Engineer: The target is a DUF5318 domain-containing protein from Acrocarpospora. Its site combines strands, helices and loops.

Target sequence: MWSQRAVVDYGLAKRAAIQSIRSGHVESRDVCDAHPYLLRAARTLGEPTDYGCPICERRNVTHVTYVYGDELGRSAGRVKASSDLAEMAHEYEEFRVYVVEVCQGCGWNHLAVSFLLGTGGSLARGGLPG

Starting minibinder: GEEEYERRMEENAEIMRLAEEYVGKRGMTWEEAFEELSKRFSEEELREMAEFAKENGEIAYAVIALTQIRRALRYMRRKRQ

The predicted pose of the binder on its target:
């Protein structure tokens, strides 16, 4: 909690997208369109979940975590293991985290949550001695 | 070059910021958000962004942005039919 700021939850948008597919307004192939690099990230750095894919219902989705921020330089837009976020949160003043759910079976993908991390943020705290 | 790459990355980051604003903060559906995106970007502009993201798919942020751009393009085409 202390490290996550400006949390954006995409759950309502996800449910609406799923309902559009089930009602026939959107074809499943239009949302089962995960890019090959996203699928590779899911296989190599993804975190398994207990949540079943809402489209194919044959596999649980995997979470893939991306980071972006002006201080990150060439690391901006890179996939990170969630364990790396704790270290980054102590290193950078502010950066954005995007968590994407991905089905490695059918290619369903959707944003799950985004938030800010870092040492600065919205809380004013004095520096700690080295 | 690196200048062109950075400019294109900023374009993709803009799409993600707009998605956060529309869908995350305002509670829009993706269809409503795509309607707003179509007012700000032409199909040609979105197609060019998608081509950049496709060619630079090694960069994970571009992959996320490509997904949103492709969905916006499909939405715009269906609205005309």
């Amino acid at each position: 909690m202390w490290s996550q700021r400006a949390v954006v939850d995409y759950g309502l948008a996800k449910r609406a997208a799923i309902q559009s597919i089930r009602s026939g307004h959107v074809e499943s192939r239009d949302v089962c369109d995960a890019h090959p690099y996203l699928l590779r990230a899911a296989r190599t750095l993804g975190e398994p979940t207990d949540y079943g894919c809402p489209i194919c219902e044959r596999r649980n989705v995997t979470h893939v975590t991306y980071v972006y921020g002006d201080e990150l330089g060439r690391s901006a837009g890179r996939v990170k293991a969630s364990s790396d976020l704790a270290e980054m949160a102590h290193e950078y003043e502010e950066f954005r985290v995007y968590v994407v759910e991905v089905c490695q079976g059918c290619g369903w993908n959707h944003l799950a949550v985004s938030f800010l991390l870092g040492t600065g943020g919205s809380l004013a705290r004095g520096g700690l001695p080295g | 070059g690196e200048e062109e790459y950075e400019r294109r990355m900023e374009e993709n980051a803009e799409i993600m910021r707009l998605a956060e604003e529309y869908v995350g903060k305002r509670g829009m559906t993706w269809e409503e958000a795509f309607e707003e995106l179509s007012k700000r970007f032409s199909e040609e502009e979105l197609r060019e962004m998608a081509e950049f993201a496709k060619e630079n798919g090694e960069i994970a942020y571009a992959v996320i942005a490509l997904t949103q751009i492709r969905r916006a393009l499909r939405y715009m085409r269906r609205k005309r039919q």

Analyst: Every structure and effect on binding here is computed, not measured.

Engineer: In binder helix 4, Tyr61 contacts target Tyr68, Gly77 and Tyr98, while Thr67 grazes target Asp33 and Asn109. Would binding be better or worse after Tyr61Leu and Thr67Tyr?

Analyst: Worse, by prediction. No reliable pose emerges, and neither edit can be blamed alone.

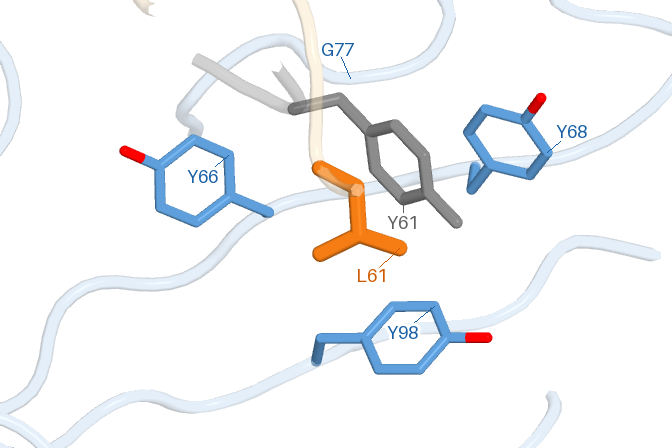
Tyr61Leu near target Tyr68, Gly77 and Tyr98, with the old side chain gray, the new orange and target residues blue. Here and below, any dashes link polar atoms that lie close in one sampled model; only those that persist from model to model count as bonds in the text.

Engineer: Binder Gly24 brushes target Val8; binder Ile64 rests against target Tyr66 and Val100. Do Gly24Pro and Ile64Val reduce affinity?

Analyst: Yes, predicted affinity falls, and placement is uncertain. Proline may distort helix 1, or valine may underfill a hydrophobic patch.

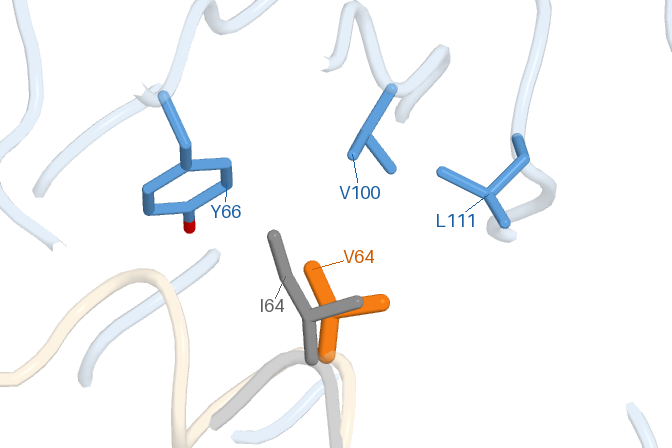
Ile64Val beside target Tyr66, Val100 and Leu111.

Engineer: Binder Arg71 salt-bridges target Asp33 and hydrogen-bonds to Asn109 and Val31's backbone. After Arg71Trp with Ile64Val, how well does it bind?

Analyst: Probably less well, with no dependable modelled pose. Tryptophan cannot replace the salt bridge, though valine may also contribute.

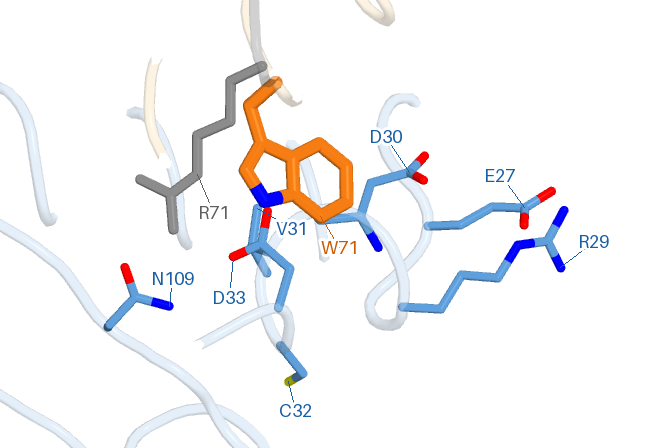
Arg71Trp overlaid on the earlier pose, near target Val31, Asp33 and Asn109.

Engineer: Binder Glu20 hydrogen-bonds to target Tyr98 and Ser114. Binder Ala60 nestles against target Tyr66 and Arg78, bonding backbone to backbone with Gly77. Does the Glu20Val, Ala60Glu candidate hold on as well?

Analyst: No, its predicted hold is far weaker, its pose unresolved. Valine cannot make those side-chain hydrogen bonds, and glutamate may crowd alanine's niche.

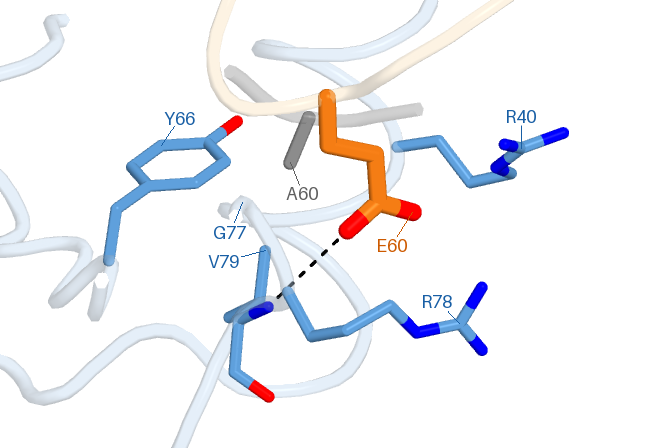
Ala60Glu among target Tyr66, Gly77 and Arg78.

Engineer: Binder Ala60 and Tyr61 both bond to target Gly77's backbone. Better or worse with Ala60Asp and Tyr61Glu?

Analyst: Far worse in the prediction, with no settled pose. Burying adjacent negative charges against aromatic rings is probably costly.

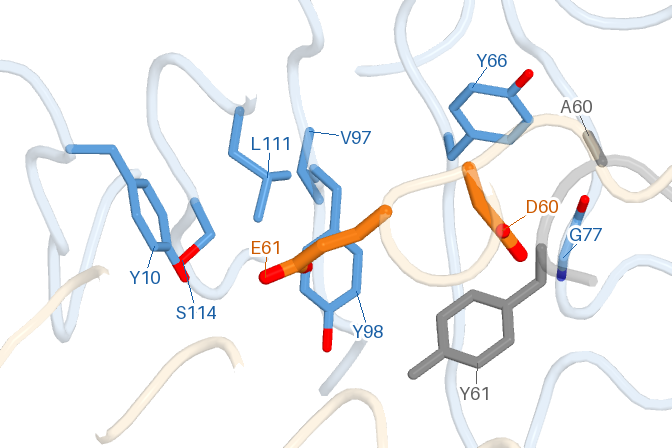
Ala60Asp and Tyr61Glu overlaid on the earlier pose, near target Tyr66, Gly77 and Tyr98.

Engineer: Binder Val63, also in helix 4, meets target His35, Tyr37 and Leu38. Does Val63Leu with Tyr61Ile reduce affinity?

Analyst: No, predicted affinity rises greatly, making this the running best. Leu63 keeps valine's partners, perhaps filling the space better. Ile61 retains target Tyr68 and Tyr98 but loses the Gly77 bond. Binder Glu20 and Ile64 gain contact with target Arg96 and Tyr98, respectively. Neither edit earns sole credit.

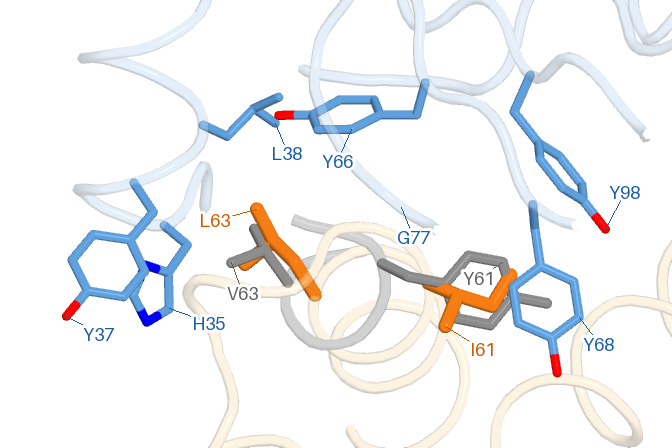
Val63Leu and Tyr61Ile with target His35, Tyr37, Leu38, Tyr68 and Tyr98.

Engineer: In that design, binder Glu14 has no steady partner, and Ala60 adjoins target Tyr66 and Gly77. How is binding after Glu14Arg and Ala60Asp?

Analyst: It is expected to be much poorer, and placement is unreliable. Another acid at position 60 accompanies a loss, suggesting this snug spot tolerates charge badly.

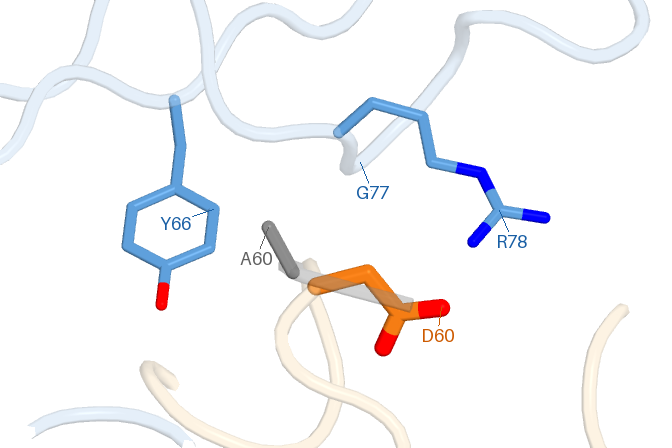
Ala60Asp beside target Tyr66, Gly77 and Arg78.

Engineer: Trp30 in binder helix 2 lies against target Tyr10, Ala13, His110 and Leu111, hydrogen-bonding to His110. Binder loop residue Gly57 skims target Tyr37. Does the hold survive Trp30Glu and Gly57Ala?

Analyst: It is predicted to weaken greatly, leaving no convincing pose. Glutamate probably cannot replace the broad indole ring.

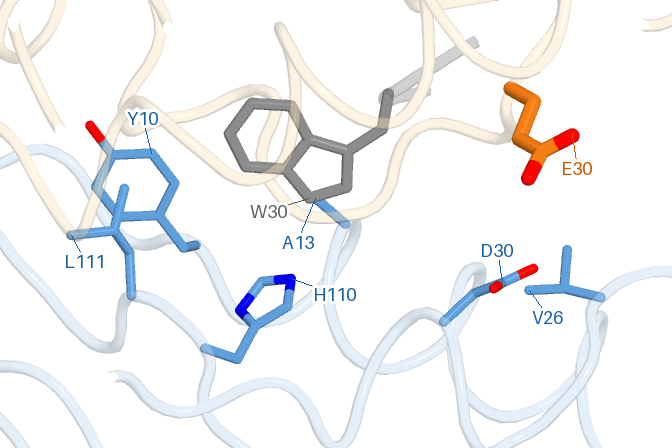
Trp30Glu overlaid on the earlier pose, near target Tyr10, Ala13 and His110.

Engineer: Binder Tyr5 grazes target Arg74, and binder Leu63 sits against target His35, Tyr37 and Leu38. Would Tyr5Gln and Leu63Tyr help or hurt?

Analyst: Hurt badly, the prediction says. The pose is uncertain; burying tyrosine's hydroxyl might be costly, but that edit isn't isolated.

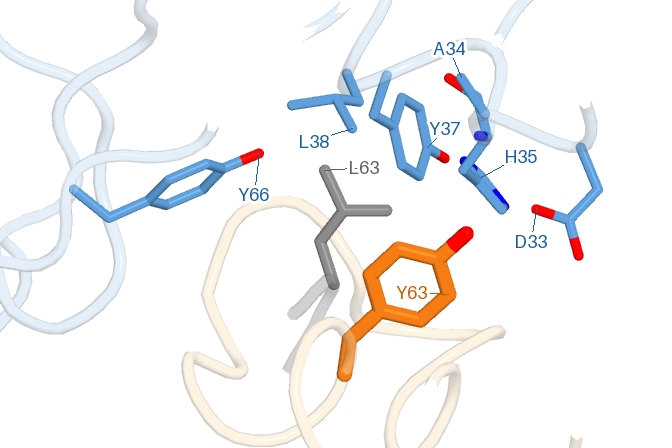
Leu63Tyr among target His35, Tyr37 and Leu38.

Engineer: Binder Glu20 now touches target Val8, salt-bridges Arg96 and hydrogen-bonds to Tyr98. Binder Gln68 brushes target Leu111. Do Glu20Met and Gln68Arg lower affinity?

Analyst: Yes, computed affinity drops sharply, without a clear pose. Losing the acid that pairs with target Arg96 is a plausible cause.

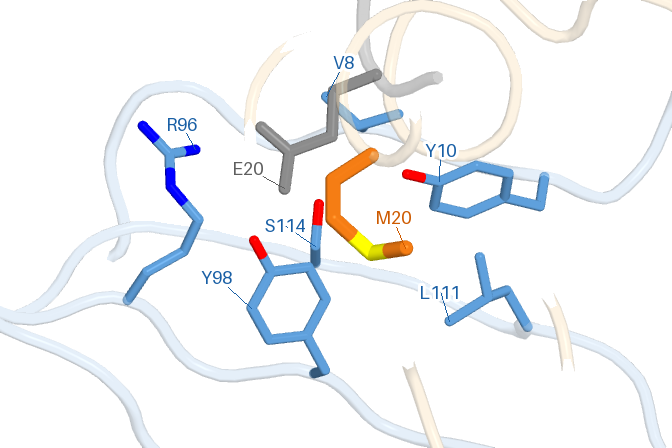
Glu20Met overlaid on the earlier pose, near target Val8, Arg96 and Tyr98.

Engineer: Binder Ala19 and Gly57 only just reach target Tyr10 and Tyr37, respectively. After Ala19Ile and Gly57Ala, how well does it bind?

Analyst: Better, by prediction, so both join the running best. Ile19 still only grazes its partner, while Ala57 settles against target His35 and Tyr37. The added methyl may help, though isoleucine could contribute. Binder Trp30 loses its packing with target Leu111.

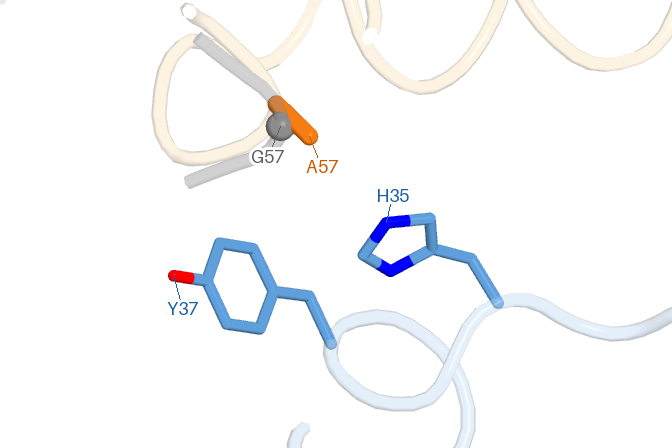
Gly57Ala beside target His35 and Tyr37.

Engineer: Binder Trp30 retains target Tyr10, Ala13 and His110; binder Gln68 still skims target Leu111. Does the Trp30Glu, Gln68Ala candidate hold on as well?

Analyst: No, far less well, as modelled. Glu30 scarcely reaches target Ala13, Ala17 and His110, and Ala68 has no steady partner. New packing elsewhere apparently cannot compensate.

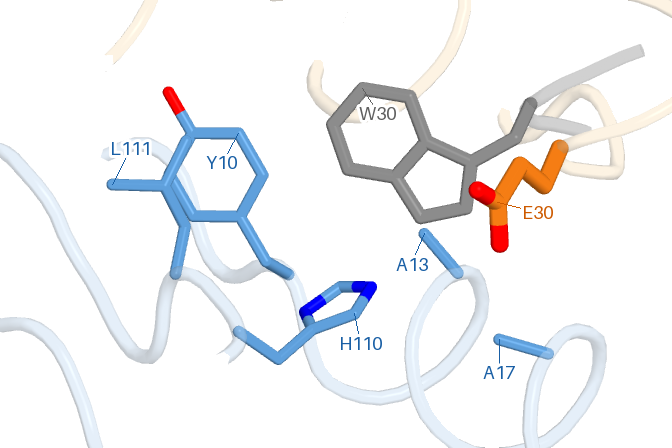
Trp30Glu near target Ala13, Ala17 and His110.

Engineer: Binder Glu20 pairs with target Arg96, and binder Arg71 with target Asp33. Better or worse after Glu20Lys and Arg71Glu?

Analyst: Predicted binding is far worse, with no trustworthy pose. Both reversals probably turn attraction into repulsion.

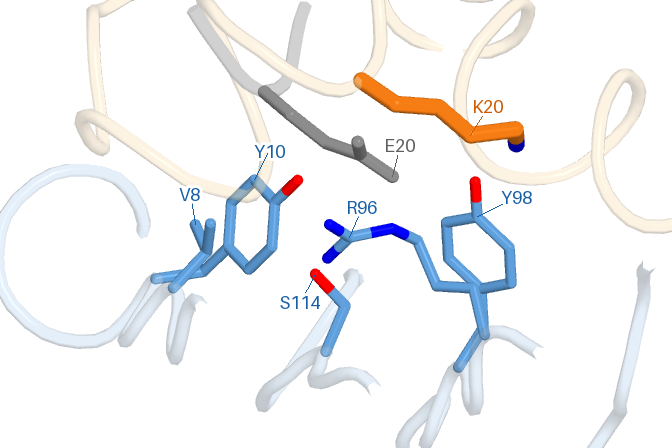
Glu20Lys overlaid on the earlier pose, near target Arg96 and Tyr98.

Engineer: In binder helix 1, Tyr5 now leans on target Arg74, and Met16 on target Tyr98. Do Tyr5Glu and Met16Trp reduce affinity?

Analyst: Yes, predicted affinity falls steeply, and the pose is unresolved. Rigid tryptophan may not fit where flexible methionine does, or tyrosine's packing may be missed.

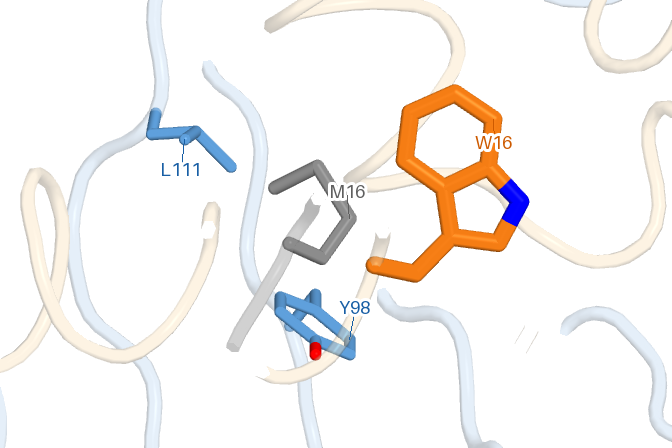
Met16Trp overlaid on the earlier pose, near target Tyr98 and Leu111.

Engineer: In the binder's loop, Ala57 contacts target His35 and Tyr37, while Ile59 brushes target Arg74. How is binding after Ala57Gln and Ile59Thr?

Analyst: Much weaker, by prediction. Gln57 keeps both partners and hydrogen-bonds to target His35; Thr59 grazes target Arg74 and Gly77. However, binder Trp30 loses target Tyr10, and binder Arg71 its bond to target Val31, suggesting the binder sits differently.

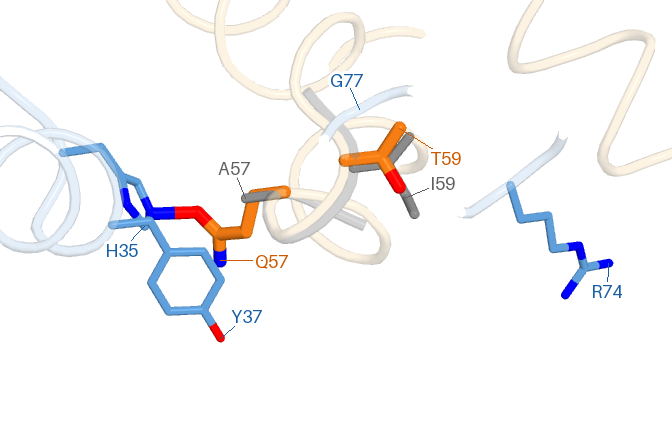
Ala57Gln and Ile59Thr with target His35, Tyr37, Arg74 and Gly77.

Engineer: Binder Ala13 touches target Tyr68, and binder Arg78 salt-bridges target Asp30. Does the Ala13Val, Arg78Met candidate hold on as well?

Analyst: Yes, about as well in the prediction, so the running best stays. Val13 keeps the contact, while Met78 merely brushes target His25. That salt bridge seems dispensable, unless valine offsets its loss.

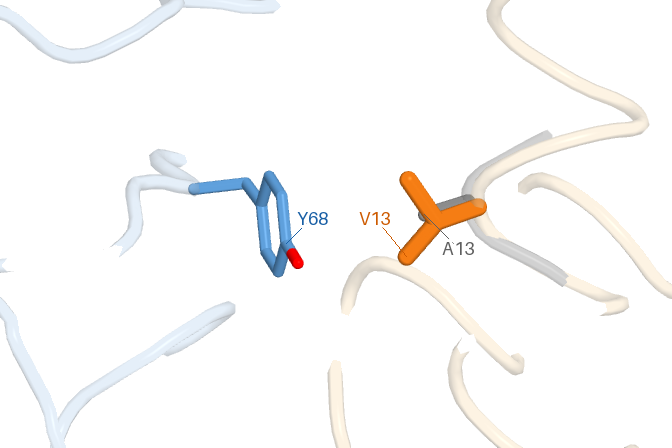
Ala13Val beside target Tyr68.

Engineer: Binder Ile61 meets target Tyr68 and Tyr98; binder Leu63 meets target His35, Tyr37, Leu38 and Tyr66. Better or worse after Ile61Leu and Leu63Phe?

Analyst: Better, as computed, and both are kept. Leu61 contacts target Tyr66, Tyr68 and Gly77, restoring the backbone bond. Phe63 lies against target His35, Tyr37 and Leu38, where a ring without a hydroxyl may fit well. Helix 1 contacts also rearrange, and binder Trp30 loses target Tyr10, so the cause is uncertain.

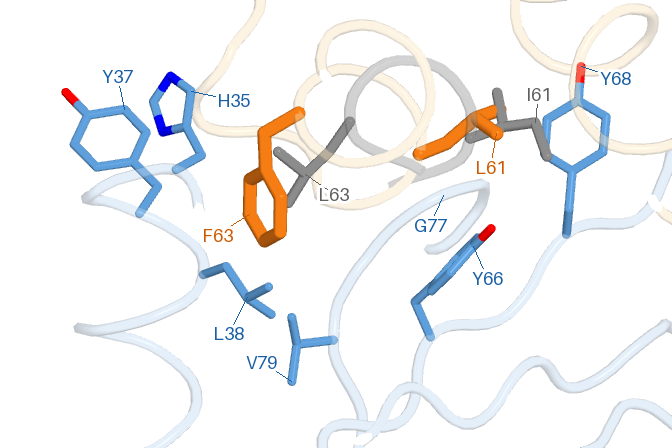
Leu63Phe and Ile61Leu with target His35, Tyr37, Tyr66, Tyr68 and Gly77.

Engineer: Which design is best overall?

Analyst: That candidate, carrying Ala19Ile, Gly57Ala, Tyr61Leu and Val63Phe relative to the start. Its predicted binding is far better, with a confidently modelled interface.

Final sequence: GEEEYERRMEENAEIMRLIEEYVGKRGMTWEEAFEELSKRFSEEELREMAEFAKENAEIALAFIALTQIRRALRYMRRKRQ

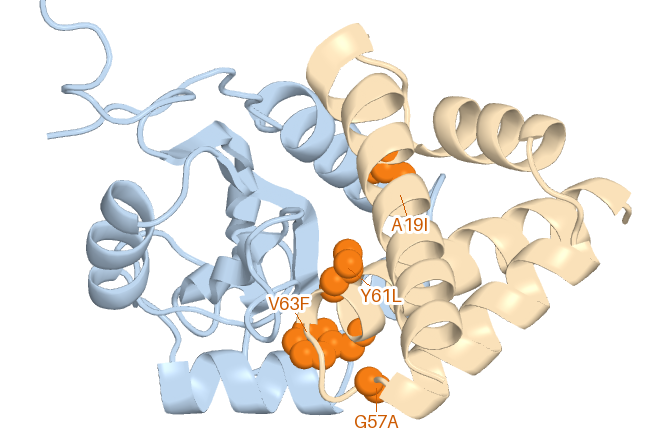
The final complex, with the target pale blue, the binder pale orange and side chains differing from the start as orange spheres.

Engineer: What does this target want from a binder?

Analyst: The predictions favor a nonpolar center: small binder Ala60 and aliphatic Leu61 against target Tyr66 and Gly77, binder Phe63 and Ala57 by target Tyr37, and binder Ile64 over target Val100. Around it, they favor binder Trp30 on target His110, acidic binder Glu20 facing target Arg96, and basic binder Arg71 facing target Asp33.

They argue against acids at binder positions 30, 60 and 61, losing the charges at 20 and 71, and possibly tyrosine at 63 or tryptophan at 16. Because the edits come in pairs, each single-residue preference remains an inference.